An arginine on an exposed strand of the target, a GYD domain-containing protein, offers a binder both a positive tip to pair with and a long hydrocarbon stem to lie against. Around it are a glutamate, small nonpolar residues and a helix. What does such a surface ask of a nanobody? The structures and binding outcomes that follow all come from computation, and none has been measured.

Target sequence: MEVRAVATYITLLNWTEQGVRAYKDTTKRSQDFAAALSKLGARLVDIYWTVGPYDLVCVVEAPDDETATAASLQLSGAGNVRTTTLRAFGGEEMRRILAKAAG

Starting nanobody: DVQLVESGGGLVQAGGSLRLSCAASGFSISNSNMYWGRQAPGKGREWVSGIDPKFDFTAYAKSVKGRFTISRDNAKNTLYLQMNNLKPEDTALYYCARWDSRSDPRLYWGQGTQVTVSS

This is the structural model for those sequences.
């Protein structure tokens, strides 16, 4: 059996004017996004609609930055959101980073 | 430990059908994002069909849509791929894959089952 570590991204999103005018479609669009990620070899882990400086927050897993970037371009290209992306590390990943820093 | 064991491959004539199974252990498929992929000789891995109960979708590559059906049996902890109207270009090693999103996210692949479609 083959195993590959994958990277975690947190994507912060704001609606464009187009996206907010079609707000009734938002849950369907999220399902379409999850399916599109799967087709690219990535995965939607979680999504939240938020109140505050951002309108949505997603957690995405992808094998590499090229895949994550392709997903962001597909999503943004539909014209409903603009994205800000953070590379994130889980607890076990962070323990390995701390071990490296300690030498 | 996570295991994925594919079965159901074989030799079949064009136009025929096969049902592939992926028996899972070490996790529950009922809430897992999983997919079938394939690899033809001399080619890279190709995503074929995926299922994600969290977002309530199934999805298919354009080349197999309408001919292949992904499904699962939660009681048996098994993922399936029903393949109908098989074509020689469907010849490949078929494998299932599982996402694990815990504190050390990973993607797991089974060893695969060979499907050979003769003309």
């Amino acid at each position: 059996m083959e195993v590959r570590a994958v990277a975690t991204y947190i994507t912060l999103l704001n609606w464009t004017e187009q996206g907010v005018r079609a707000y009734k479609d938002t849950t369907k669009r999220s399902q379409d996004f999850a399916a599109a990620l799967s087709k690219l070899g990535a995965r939607l882990v979680d999504i939240y609609w938020t109140v505050g400086p951002y309108d949505l927050v997603c957690v995405v897993e992808a094998p590499d930055d090229e895949t994550a970037t392709a997903a962001s371009l597909q999503l943004s290209g539909a014209g409903n959101v603009r994205t800000t992306t953070l590379r994130a590390f889980g607890g076990e990943e962070m323990r390995r980073i701390l071990a490296k820093a300690a030498g | 430990d996570v295991q994925l064991v594919e079965s159901g491959g074989g030799l079949v004539q064009a136009g025929g059908s096969l049902r592939l199974s992926c028996a899972a252990s070490g996790f529950s498929i009922s809430n897992s994002n999983m997919y079938w992929g394939r690899q033809a000789p001399g080619k890279g891995r190709e995503w074929v069909s995926g299922i994600d109960p969290k977002f309530d979708f199934t999805a298919y590559a354009k080349s197999v849509k309408g001919r292949f059906t992904i499904s699962r049996d939660n009681a048996k902890n098994t993922l399936y791929l029903q393949m109908n109207n098989l074509k020689p270009e469907d010849t490949a090693l078929y494998y299932c894959a599982r996402w694990d999103s815990r504190s050390d996210p990973r993607l797991y692949w089974g060893q695969g089952t060979q499907v050979t479609v003769s003309s």

Residues are numbered sequentially along each chain, not by an antibody scheme. Each candidate is compared with the parent sequence, the best design up to that point.

## W99R

The binder's W99, in CDR3, rests against target residues V6, G41, A42, R43 and E61. Could arginine serve here, with a glutamate so near? W99R is predicted to bind far worse, and no reliable complex emerges. Losing the broad ring while bringing a positive charge toward the target's R43 probably outweighs any attraction to E61.

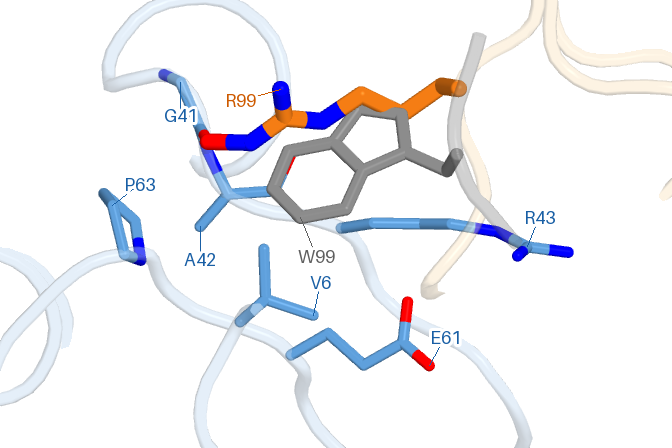
W99R, with the old side chain gray, the new one orange and target residues, including V6, R43 and E61, blue. In every panel, a dashed line is a polar contact in that particular model; the text follows the consensus of the predictions, so the two can differ.

## P105L

Also in CDR3, P105 forms a backbone hydrogen bond with the target's V6 and touches V6, E61 and E93. What happens with leucine? P105L scores below the parent sequence, and its placement is uncertain. Proline's ring restricts the backbone, which may hold the loop ready to pair with the target strand.

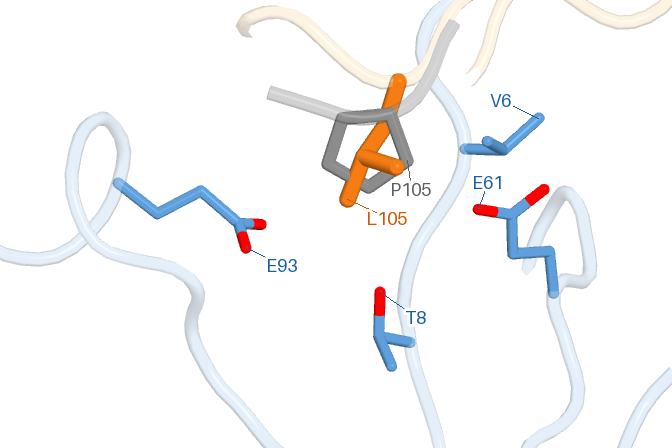
P105L beside target residues V6, T8, E61 and E93.

## F55W

F55 in CDR2 nestles among the target's A34, L44 and V45, while its backbone hydrogen-bonds to Q31. How does a larger aromatic fare? F55W comes out far behind in the prediction, with no dependable pose. The space between helix and strand may fit a phenyl ring but not tryptophan's fused rings.

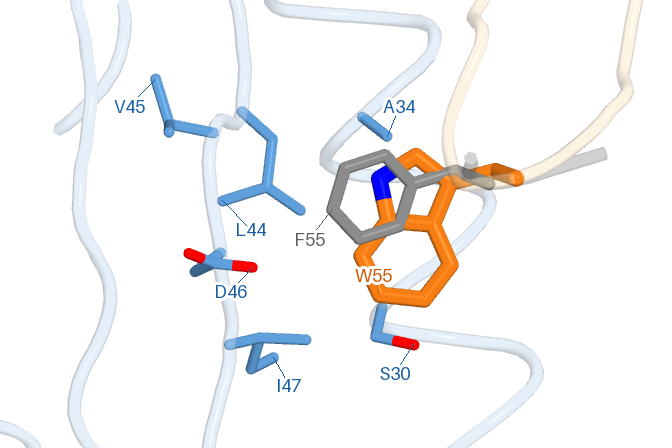
F55W among target residues including A34, L44 and V45.

## P105F

Would an aromatic ring suit binder position 105, where proline meets the target's V6, E61 and E93? P105F is expected to reduce affinity sharply. The complex cannot be modelled with confidence, but phenylalanine plausibly adds awkward bulk while removing proline's restraint.

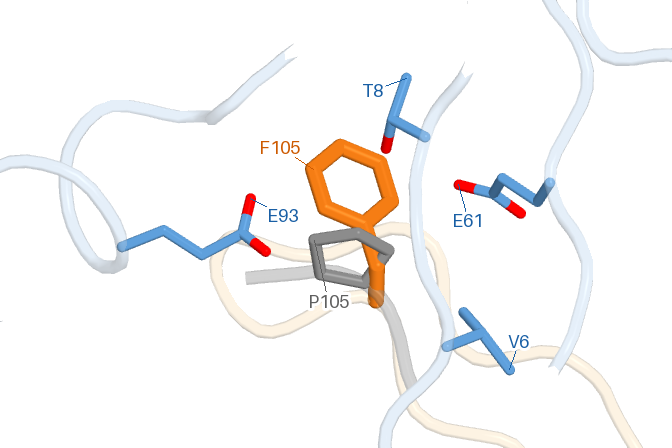
P105F near target residues V6, E61 and E93.

## P105I

Isoleucine branches close to the backbone and limits its motion. Can it stand in for the binder's P105 against the target's V6, E61 and E93? Predicted binding is reduced with P105I, and the pose is unresolved. Branching seems a poor substitute for a ring that closes onto the backbone.

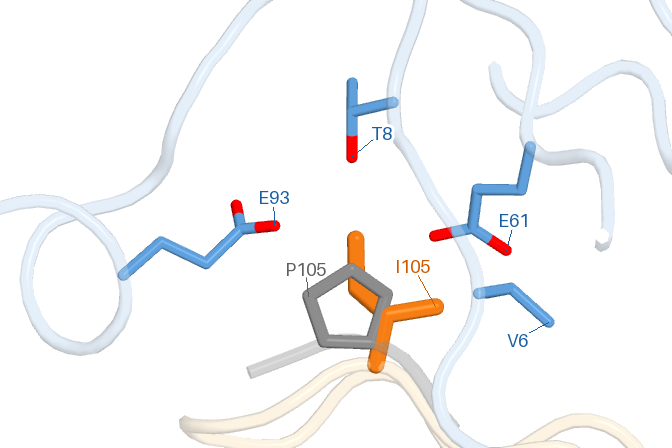
P105I with target residues V6, T8, E61 and E93.

## L107D

L107 in CDR3 hydrogen-bonds to the target's R4, backbone to backbone. What does a negative charge do beside that arginine? L107D scores far below the parent sequence and has no trustworthy placement. The side chain evidently matters even where the bond is through the backbone, perhaps because aspartate favors strand geometry less and would sit near the target's nonpolar V6.

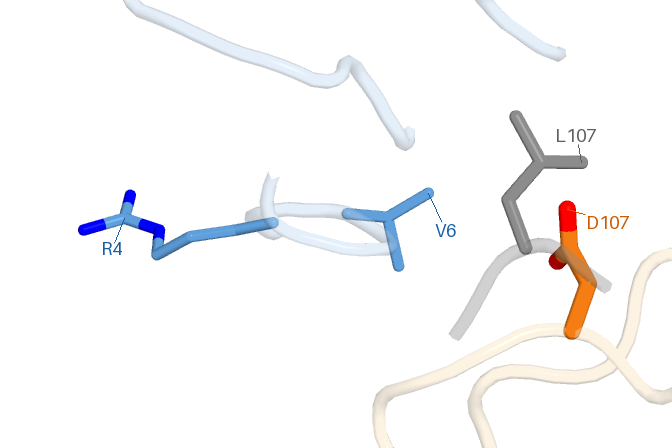
L107D beside target residues R4 and V6.

## L107I

And if the binder's L107, paired with the target's R4, becomes its isomer isoleucine? L107I is predicted to bind better and joins the parent sequence. The backbone bond remains, and the side chain now packs against the target's V6. That contact and isoleucine's preference for strands likely explain the gain, which comes even though the binder's framework R45 now lies near the like-charged target R4.

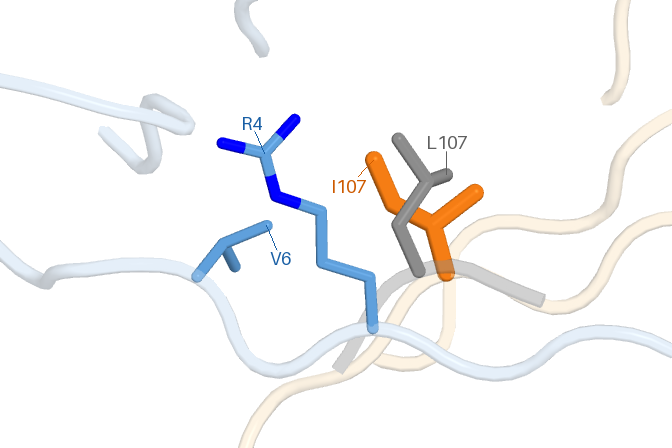
L107I beside target residues R4 and V6.

## D52N

D52 in CDR2 only grazes the target's R43 and L44. Does it matter if its acid becomes a neutral amide? D52N is predicted to bind far worse, with no convincing pose. Such faint contacts do not explain so large an effect, though the charge may attract R43 from a distance or help organize the loop.

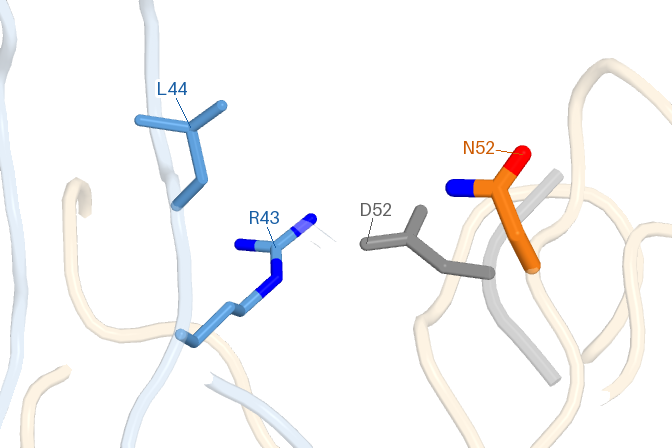
D52N laid onto the earlier design's pose, near target residues R43 and L44.

## W99D

In the current parent sequence, the binder's W99 covers the target's V6, G41, A42, R43 and E61 and also hydrogen-bonds to E61. Might aspartate pair with the arginine instead? W99D comes out far behind in the prediction, and no clear binding mode appears. Both charges have now fared badly here, suggesting that covering the patch matters more than pairing with one of its residues.

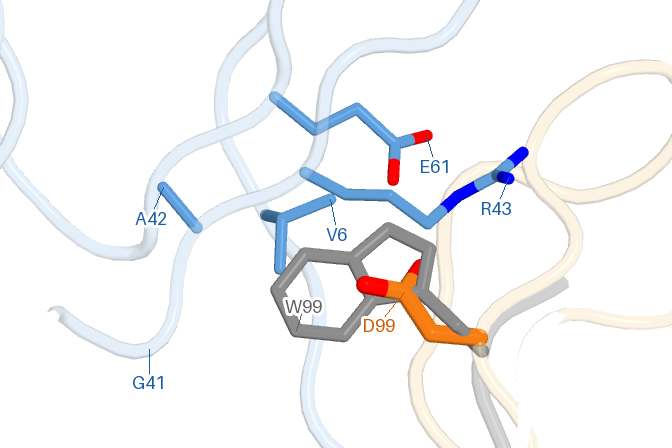
W99D facing target residues V6, G41, A42, R43 and E61.

## R102G

R102 in CDR3 has no lasting contact with the target. What follows from removing its side chain? R102G is expected to enhance affinity and is carried forward with L107I. The backbone of G102 hydrogen-bonds to the target's E61, while the binder's S103 and R106 gain contact with the target's G90 and A5, respectively. Glycine may permit a turn that settles the loop closer to the surface.

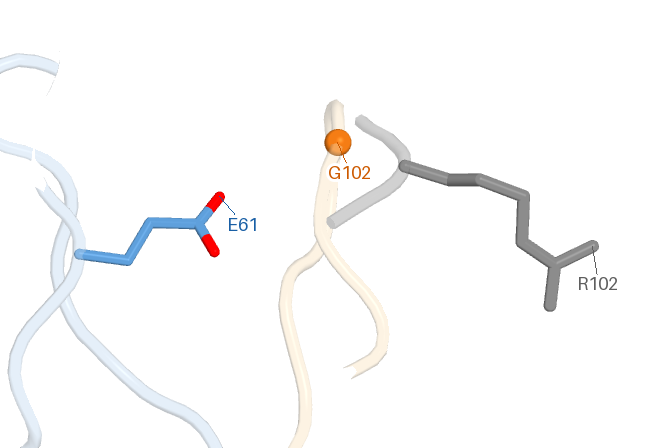
R102G next to the target's E61.

## W99M

Can flexible, nonpolar methionine take over from the binder's W99 on the patch around the target's R43? W99M scores below the parent sequence. Methionine still touches A42, R43 and E61 and adds a backbone hydrogen bond to R43, but gives up V6, G41 and the bond to E61.

Elsewhere, the binder's G102 and S103 lose their new contacts, its D52 loses a salt bridge that the parent sequence now makes with R43, and its D104 approaches the target's like-charged E93. A slimmer side chain probably supports the loop less well.

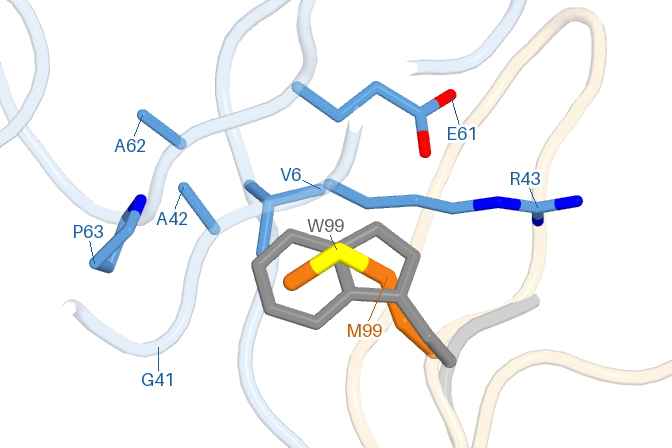
W99M against target residues including A42, R43 and E61.

## D52E

Consider that salt bridge between the binder's D52 and the target's R43. What if the acid reaches one carbon farther? Predicted binding is greatly reduced with D52E. Glutamate finds no stable target contact, and the binder's W47, K54 and F55 lose hydrogen bonds to the target's S38, V45 and Q31, respectively. The extra length seems to unsettle this side of the interface, so charge alone is not enough.

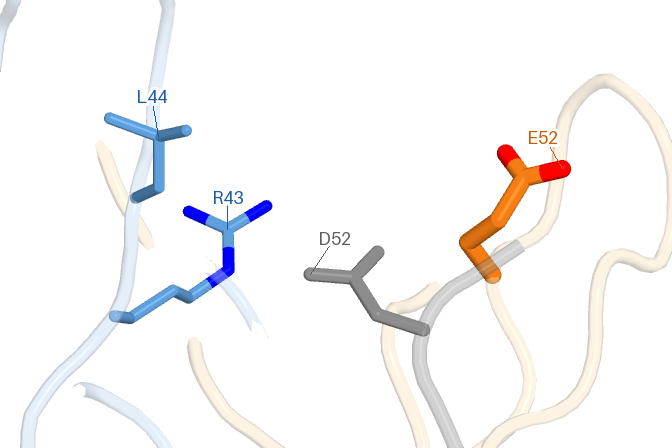
D52E near target residues R43 and L44.

## P105W

The binder's P105 still pairs with the backbone of the target's V6 and lies against V6 and E61. With the loop altered around it, is there room for tryptophan? P105W is predicted to bind far worse and cannot be placed reliably. As with phenylalanine, added bulk and lost rigidity are the likely causes.

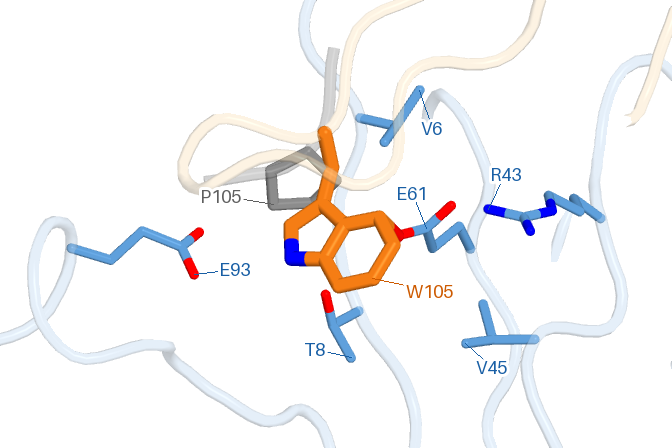
P105W among target residues including V6, R43, E61 and E93.

## S101H

S101 in CDR3 hydrogen-bonds to the target's R43 and E61 and touches V45. How does histidine, another hydrogen-bonding residue, compare? S101H scores far below the parent sequence. It keeps V45 and the bond to E61, but not the bond to R43. The binder also loses the D52 salt bridge and the G102 backbone bond, and its D104 nears the target's E93. A small hydroxyl probably fits this polar network where a ring crowds it.

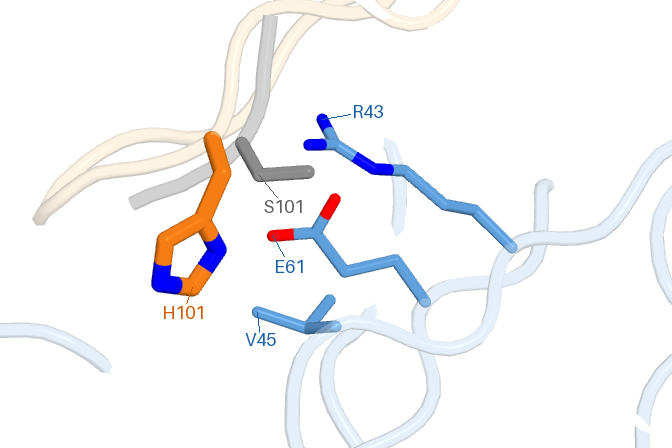
S101H with target residues R43, V45 and E61.

## N33P

N33 in CDR1 leans on the target's R43. What does proline change? Predicted binding is essentially unchanged with N33P, and the parent sequence keeps asparagine. Proline touches the same arginine, suggesting that this contact does not depend on the amide.

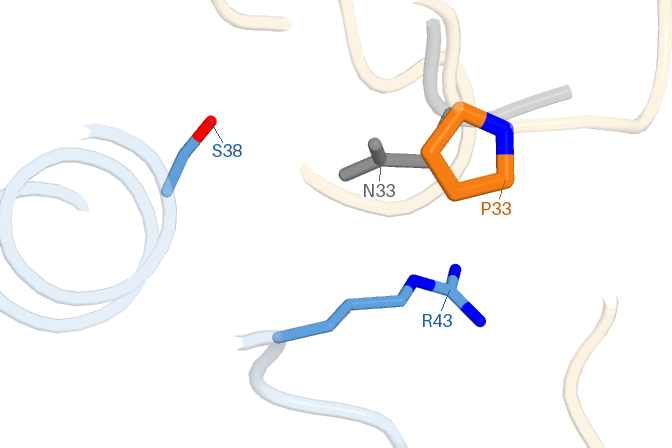
N33P near target residues S38 and R43.

## P105I in a new background

With I107 and G102 in place, does isoleucine behave differently at the binder's P105, which meets the target's V6 and E61? This time P105I comes out far behind in the prediction. Isoleucine preserves the backbone bond and local packing, yet the binder's D52 loses its salt bridge to R43, W99 its hydrogen bond to E61, and S101 its contact with V45. Proline's value may therefore lie in how it positions other residues.

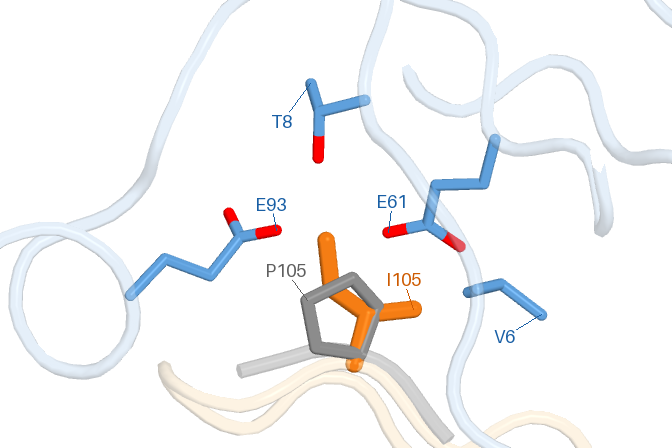
P105I beside target residues V6, T8, E61 and E93.

## D52T

Could threonine, short and polar, replace the binder's D52 in its pairing with the target's R43? D52T is expected to reduce affinity greatly, and its pose remains in doubt. Taken with asparagine and glutamate, this candidate suggests that the position needs both a negative charge and a short reach.

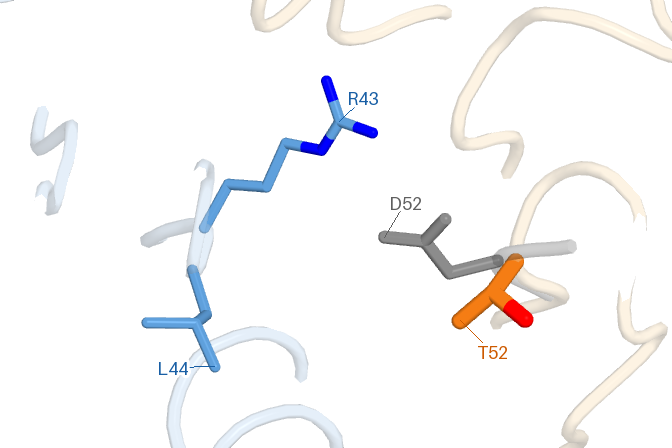
D52T laid onto the earlier design's pose, beside target residues R43 and L44.

## F57D

F57 in CDR2 lies along the target helix at A34, A35 and S38. How does that surface receive aspartate? F57D is predicted to bind far worse, with no settled arrangement. The alanines offer a nonpolar face and no countercharge, which likely suits a ring much better than an acid.

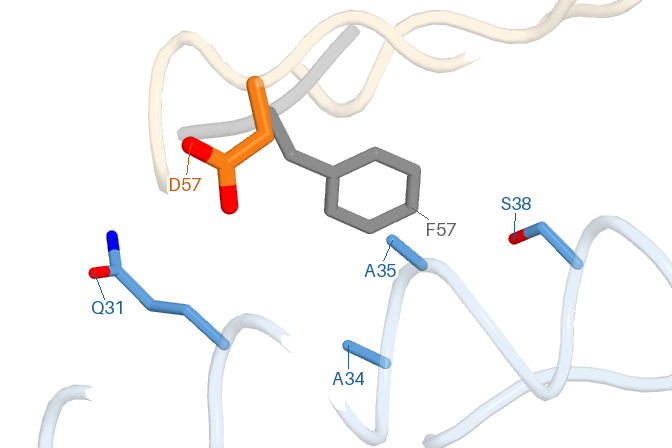
F57D facing target residues Q31, A34, A35 and S38.

## W99Y

The binder's W99 spans the target's V6, G41, A42, R43 and E61, hydrogen-bonding to the glutamate. Will another aromatic do the same work? W99Y scores below the parent sequence. Tyrosine covers the same residues but bonds to the backbone of G41 instead of to E61.

The binder's W47 gains a hydrogen bond to the target's S38, and its S103 shifts from G90 to E92, while its S101 loses V45 and G102 loses the bond to E61. Tryptophan's shape and ring nitrogen probably hold the neighboring loop in a more favorable position.

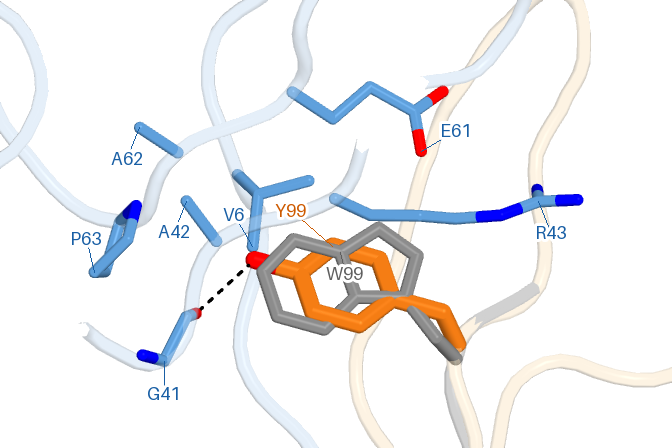
W99Y against target residues including V6, G41, R43 and E61.

## What the target asks of a binder

The best design carries L107I and R102G and is predicted to bind far better than the starting nanobody, with moderate confidence in its modelled interface.

Final sequence: DVQLVESGGGLVQAGGSLRLSCAASGFSISNSNMYWGRQAPGKGREWVSGIDPKFDFTAYAKSVKGRFTISRDNAKNTLYLQMNNLKPEDTALYYCARWDSGSDPRIYWGQGTQVTVSS

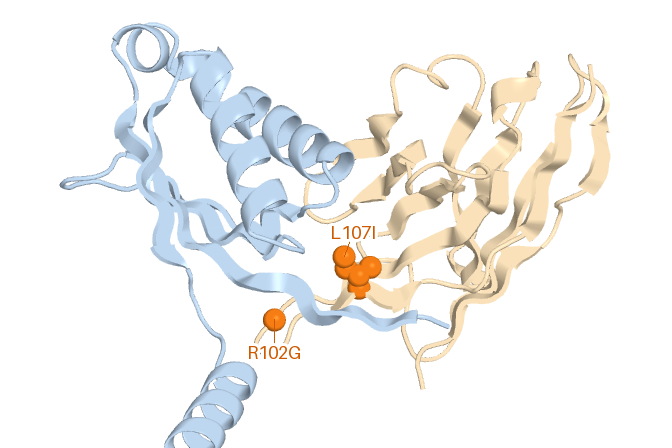
The whole final complex, with the target pale blue, the binder pale orange and the side chains that differ from the start as orange spheres.

The predictions favor a binder that runs alongside the target's first strand, with P105, I107 and W109 making backbone hydrogen bonds to the target's V6, R4 and E2. Proline is preferred at 105, and a branched, nonpolar isoleucine at 107. Around the target's R43 and E61, they favor a broad tryptophan at binder position 99, a small hydroxyl at 101, glycine at 102 and a short acid at 52, while position 33 accepts either asparagine or proline. Against the target helix, phenylalanine is favored at binder positions 55 and 57, though only one alternative is tested at each.

The predictions argue against charge at binder positions 57, 99 and 107, larger rings at 55, 101 and 105, and any change to the length or charge of the acid at 52. They also favor judging a substitution across the whole interface, since a residue can keep its own contacts while others lose theirs.